Mutating a minibinder against alpha-hemoglobin-stabilizing protein

Target, alpha-hemoglobin-stabilizing protein: MALLQANKDLIALGMKEFSVLLNQQVFNYPLITEEDMVVVVDDWVNIYINYYRKRLTGEKQDQDRALQELRQELKTLASPFLAKYRACLESHEDLSNAVPSS

Starting binder: MLFLLKKSKGFQKLPEEIQKDLLKQMKKQGFISSSGRTAWELFNEFKKAYKEYKKNPSKREEAKKLYDELARDNPKIGARIRNAGFNFQ

Predicted structure:
């Protein structure tokens, strides 16, 4: 329990930080396809997984389960973002009308 | 957009290792050009230069230079821009 709680706390922190990243709109959506954006988001997930892999504690089996849980949770957080990105591409937004959110 | 990300309080609160890896990935994927500008910044500059080229053909080279920078590090971005109708006749 206590060992899993420390890993749970790290997972919760990673999810909060990843949500901030998604809300910051760090992407060039008019320039790449949804398929390529999926790859970009997967790379973001892997960056977070590699960071937290070094910081989990406890038995290896518990650490591997925590990493699998973190990966799944980050993908779940990213799913609405990818759906919105797809919808923007399908709604006829073209590059001549694209405006960066900056 | 990367310019705004670097200034955001949320991004600045991320662990420095994550910040470095995110920026590295963005460069690898062509979101940051080899000159250090984001694809967002370059595309906005390109759109402005392309509008001037449409008004005055002698300004073709300015728009072409920005397009070449965008497409150099990510050919898929270049193809998408051309498929959207930004061409140099």

Every structure and binding outcome here is a computed prediction, and nothing has been measured.

Step 1. Against the starting binder, which is the first working design, the Q29L/K47D variant ties on predicted affinity. In binder helix 2, L29 still touches target V40 but cannot make the glutamine's hydrogen bond to target D43. In helix 3, K47 only grazes target A98, whereas D47 hydrogen-bonds to target Y29. The pose shifts and adds contacts elsewhere, so gains may offset losses. Neither mutation is kept.

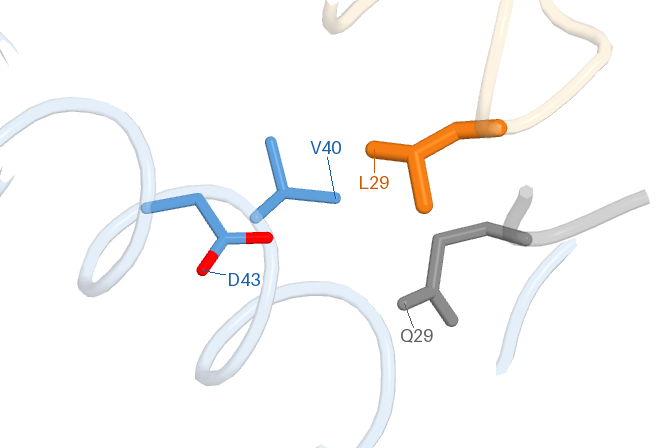
Q29L beside target V40 and D43, with the old side chain in gray, the new one in orange and target residues in blue. Dashes in these pictures mark polar contacts in a single prediction; some don't hold up in repeat predictions, and the text doesn't count them.

Step 2. If the binder takes on L70K, its engagement with the target is predicted to be impaired. L70, in binder helix 4, makes no consistent contact with the target, yet the variant cannot be placed reliably. The contacts do not explain this, though a charge replacing leucine may disturb the binder's own fold. L70 stays.

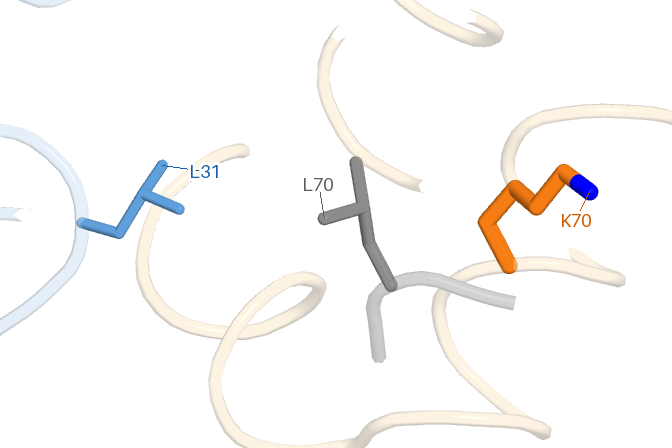
L70K overlaid on the working design's pose, with target L31.

Step 3. Variant F31N/K47L is predicted to be affinity-lowering. Binder loop residue F31 rests against target I32 and V40, while binder K47 only brushes target A98. The variant has no dependable bound pose. A polar asparagine probably suits those aliphatic neighbors poorly, but K47L may contribute too. Both are dropped.

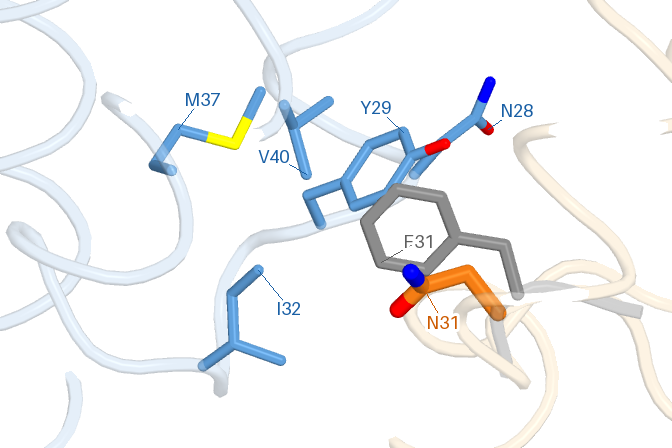
F31N with target N28, Y29, I32, M37 and V40.

Step 4. The binder is changed by E17R/A39T. What follows for predicted binding is severe impairment. In binder helix 2, E17 lies against target Y51 and forms salt bridges with target K54 and R55. A39, in helix 3, skims target L31. No clear pose emerges afterward, plausibly because arginine puts a positive charge beside positive partners, although its effect is not isolated. The pair is discarded.

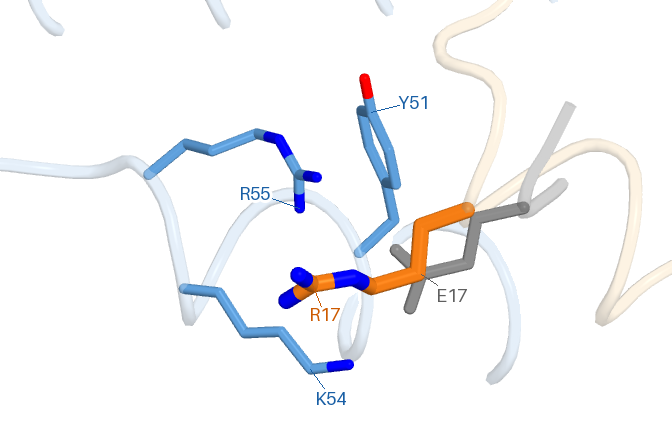
E17R overlaid on the working design's pose, with target Y51, K54 and R55.

Step 5. The affinity prediction for I18V shows no real departure from the working design. Valine sits against target Y48 and Y51 from binder helix 2, just as isoleucine does. These aromatic rings appear to accept a slightly smaller branched, nonpolar partner. With no clear gain, I18 is retained.

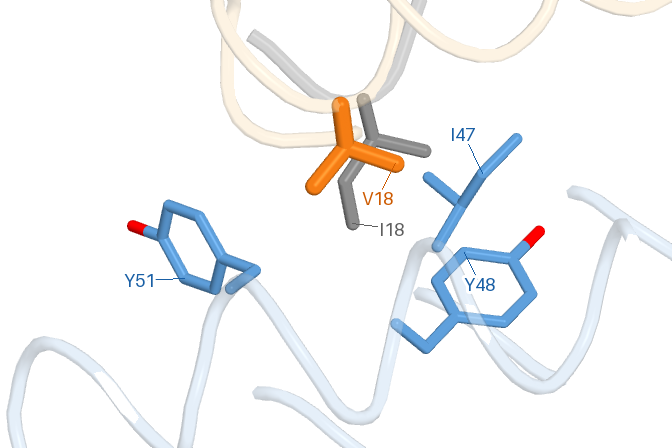
I18V with target I47, Y48 and Y51, the earlier binder overlaid on the new pose.

Step 6. Against the working design, the L14K/F86W variant loses heavily on predicted affinity. Both are binder loop positions: L14 touches target E17, and F86 touches target L95. Lysine could in principle pair with that glutamate, but the variant finds no convincing pose. Losing leucine's nonpolar surface or adding tryptophan's bulk could be responsible. Neither is carried forward.

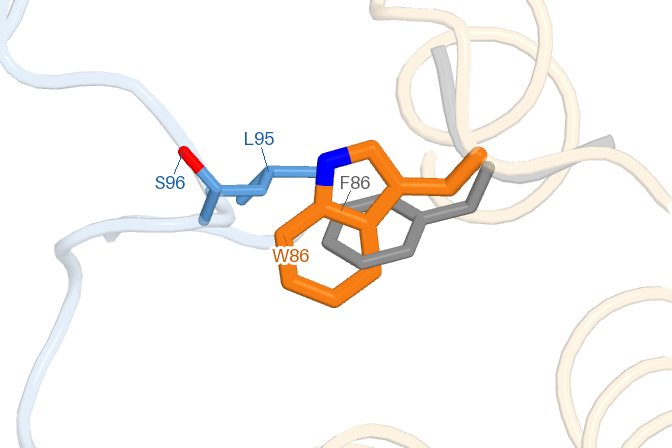
F86W overlaid on the working design's pose, with target L95 and S96.

Step 7. If the binder takes on I18A/Q25F, its engagement is expected to be greatly impaired. Along binder helix 2, I18 meets target Y48 and Y51, and Q25 meets target D43 and I47. The variant's placement is uncertain. Alanine may be too short to cover the tyrosines, and phenylalanine may crowd the aspartate without offering a hydrogen bond. The working design is unchanged.

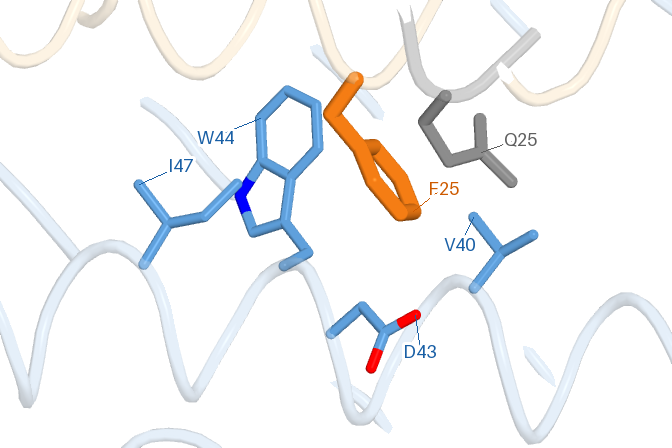
Q25F with target V40, D43, W44 and I47.

Step 8. Variant P15Y/R80L is predicted to be strongly affinity-lowering. Binder loop residue P15 lies against target Y51. R80, in binder helix 5, hydrogen-bonds to the backbone of target P30 and leans on target L31 and I32. Leucine cannot supply that bond, and tyrosine lacks proline's backbone constraint. Either could explain why no reliable pose remains, and both are rejected.

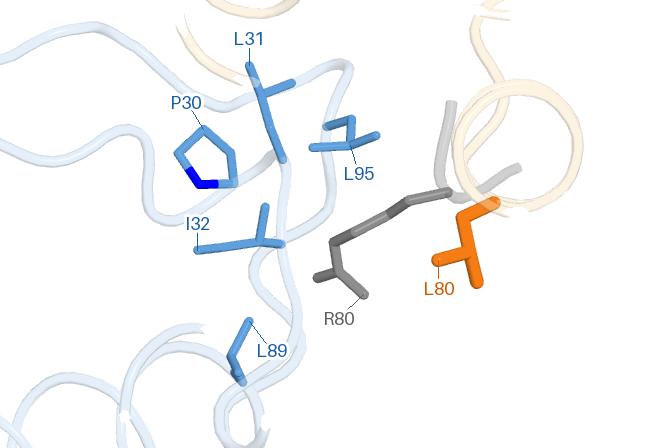
R80L overlaid on the working design's pose, with target P30, L31, I32, L89 and L95.

Step 9. The binder is changed by F31K/W40V, and the modelled result is weaker binding. Binder F31 covers target I32 and V40, while W40, in helix 3, spreads over target F27, N28 and Y29. The variant has no well-defined pose. A charge at a nonpolar patch and the loss of a broad ring are both plausible causes. Neither mutation stays.

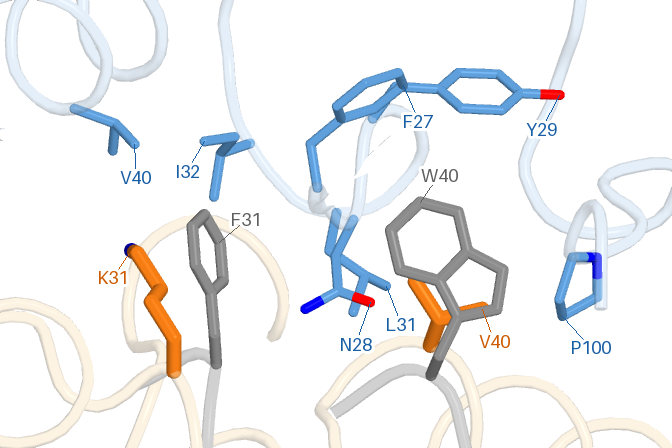
W40V and F31K overlaid on the working design's pose, with target residues including F27, N28, Y29, I32 and V40.

Step 10. The affinity prediction for Q25S/K55N is an improvement over the working design. In binder helix 2, Q25 rests against target D43 and I47, whereas S25 hydrogen-bonds to D43. Position 55, in helix 3, has no lasting target contact before or after, though binder K51 now reaches target P100. The short hydroxyl meeting a carboxylate is the more direct explanation, but neither mutation is tested alone. This variant becomes the working design.

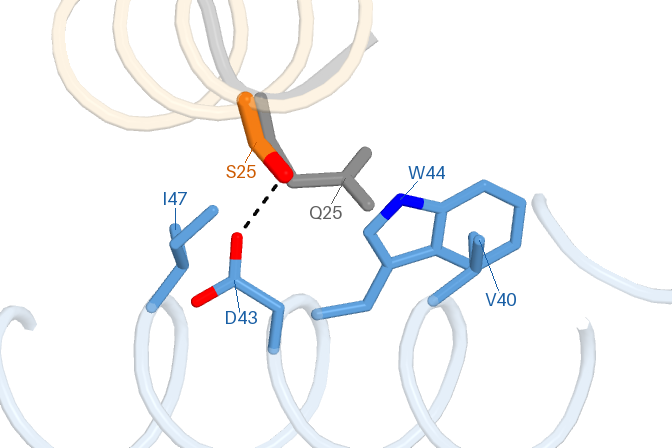
Q25S with target V40, D43, W44 and I47.

Step 11. Against the new working design, the P15A variant loses by a wide margin on predicted affinity. The proline's contact with target Y51 disappears, and alanine merely grazes target L10. The pose shifts: binder R80 gains a salt bridge to target D36 but leaves target L95, and binder I77 leaves target I32. Proline likely both covers the tyrosine and shapes the loop leading into helix 2. P15 stays.

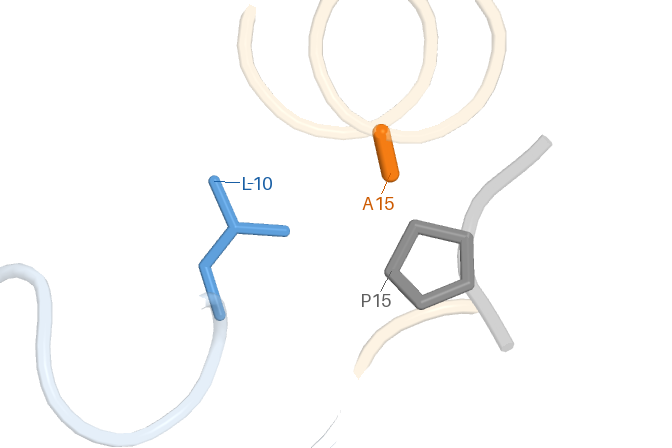
P15A with target L10, the earlier binder overlaid on the new pose.

Step 12. If the binder takes on Y50I, its engagement is predicted to be impaired. From binder helix 3, Y50 reaches target P100, while isoleucine makes no steady contact. Binder K51 also loses that proline, and a new salt bridge from binder K28 to target D43 does not compensate. The longer aromatic side chain seems better able to meet the target's tail, and it is retained.

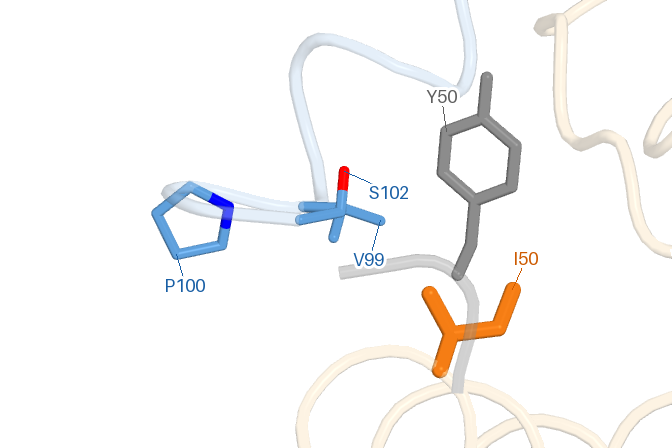
Y50I with target V99, P100 and S102.

Step 13. Variant L22M/R80I is predicted to be sharply affinity-lowering. In binder helix 2, L22 touches target L21 and W44, while M22 touches target W44 and Y48 in a shifted pose. Binder I80 keeps target L31 but loses target L95 and the hydrogen bond to the target P30 backbone. Nearby, binder I77 and A84 lose target I32 and L95, respectively. Helix 5 appears loosened, though either mutation could contribute. Both are dropped.

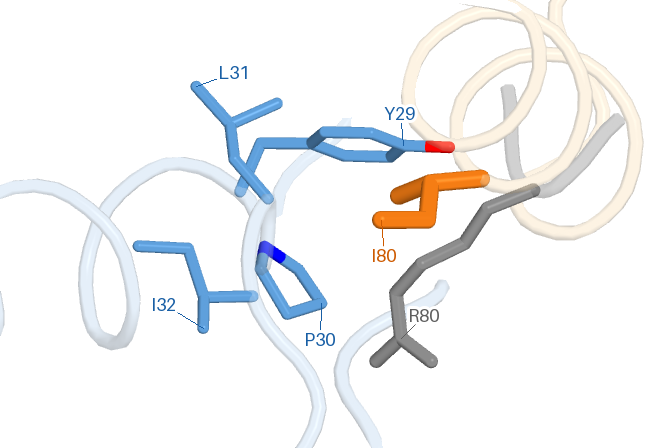
R80I with target Y29, P30, L31 and I32, the earlier binder overlaid on the new pose.

Step 14. The binder is changed by F3I. What follows for predicted binding is impairment. F3, in the binder's N-terminal loop, lies against target Q25 and W44, whereas I3 holds no consistent contact. A salt bridge appears between binder K28 and target D43 without making up the loss. Hydrophobicity alone seems insufficient here, and the ring's reach and flat face probably matter. F3 stays.

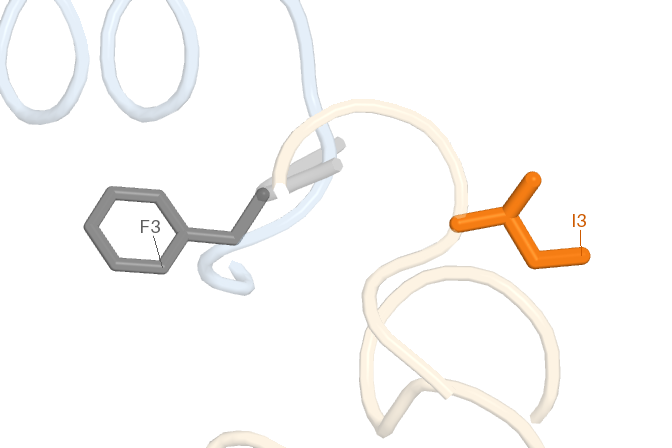
F3I, with the earlier binder overlaid on the new pose and no target residue close enough to draw.

Step 15. The affinity prediction for K9I/L14Y is a decline from the working design. In binder helix 1, K9 has no stable target contact, and I9 only brushes target Q24 and Q25. Binder Y14 trades leucine's contact with target E17 for target V20 and L21, hydrogen-bonding to the latter's backbone. Binder K51 loses target P100. These contacts do not clearly explain the decline, and the pair is discarded.

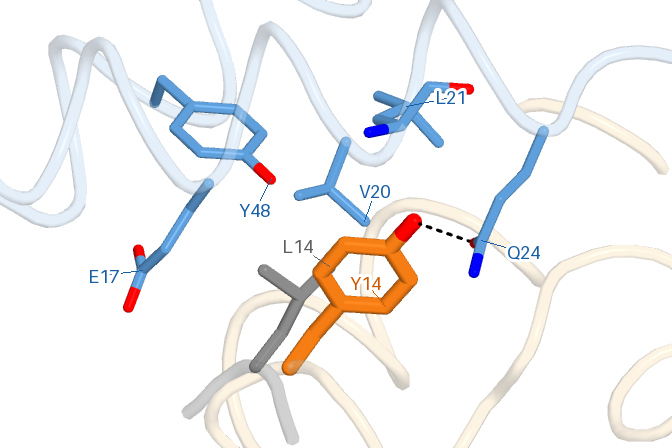
L14Y with target E17, V20, L21, Q24 and Y48.

Step 16. Against the working design, the K9P/F31L variant wins on predicted affinity. Binder P9 lightly touches target Q24, where lysine has no steady partner. Binder L31 keeps the phenylalanine's contact with target I32 but gives up target V40. Binder K51 and R80 also lose target P100 and L95, respectively, so contacts alone do not explain the gain. Proline may stabilize the start of helix 1 while leucine keeps position 31 nonpolar, but their effects cannot be separated. Both enter the working design.

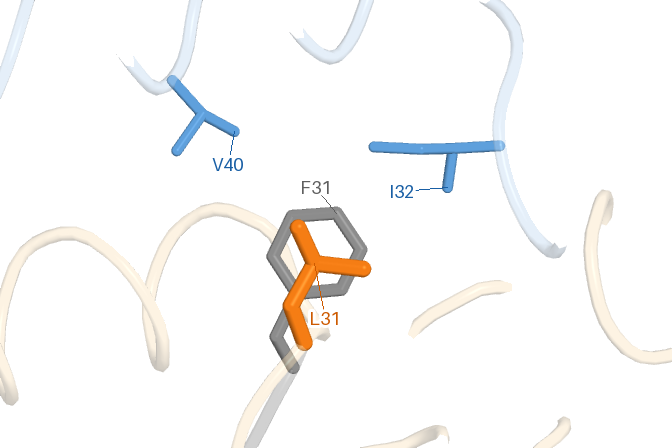
F31L with target I32 and V40.

Step 17. If the binder takes on M26I/R80F, its engagement is expected to be severely impaired. Position 26, in binder helix 2, touches target W44 with either side chain. Binder F80 meets target L95 in place of target L31 and the P30 backbone. Binder W40 loses its hydrogen bond to the target Y29 backbone, and binder F43 and I77 lose target Y29 and I32, respectively. As in steps 8 and 13, removing arginine is a likely cause but is not isolated. Neither mutation is kept.

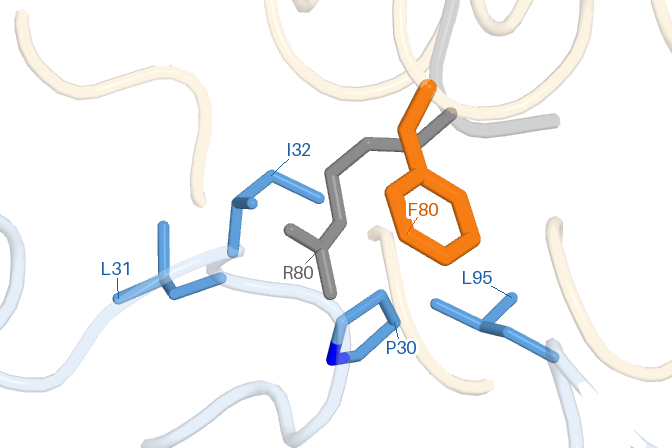
R80F with target P30, L31, I32 and L95.

Step 18. Variant Q29R is predicted to be affinity-enhancing. In binder helix 2, the hydrogen bond to target D43 becomes a salt bridge, and the side chain lies against target V39 instead of V40. Binder K47 also settles against target A98, and binder R80 adds a hydrogen bond to the target L31 backbone. Arginine probably helps by complementing the aspartate's charge while its long stem preserves nonpolar contact. The mutation is kept.

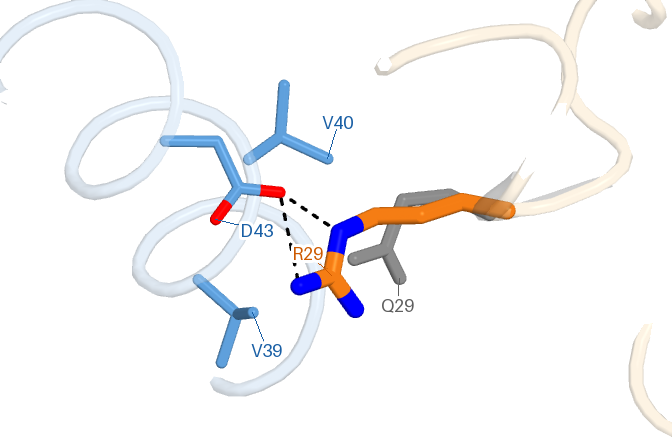
Q29R with target V39, V40 and D43.

The best design overall carries K9P/Q25S/Q29R/F31L/K55N. It is predicted to bind far better than the starting binder, and its interface is modelled with confidence.

Final binder: MLFLLKKSPGFQKLPEEIQKDLLKSMKKRGLISSSGRTAWELFNEFKKAYKEYKNNPSKREEAKKLYDELARDNPKIGARIRNAGFNFQ

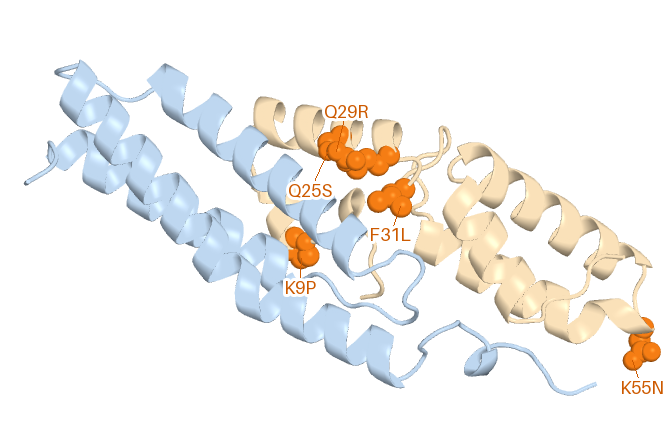
The final complex, with the target in pale blue, the binder in pale orange and side chains that differ from the start as orange spheres.

Along the target's helical face, the predictions favor nonpolar packing flanked by matched charges. Binder P15 and a branched residue at 18, isoleucine or valine, cover target Y51, while binder F3, L22 and M26 gather around target W44. On one side, acidic binder E17 meets target K54 and R55. On the other, target D43 is best served by arginine at binder position 29 and, on evidence from a paired mutation, a small hydrogen-bond donor at 25.

Along the target's loops, the predictions favor a broad aromatic at binder position 40, a nonpolar residue at 31 against target I32, and tyrosine at 50 against target P100. They also favor arginine at binder position 80, bonding to the backbone of target P30 and L31.

Single mutations argue against replacing binder F3 or Y50 with isoleucine, P15 with alanine, or L70 with lysine. Paired mutations suggest, less directly, avoiding a positive charge at binder position 17, a bulky ring at 25, a polar or charged residue at 31, and a nonpolar replacement for R80.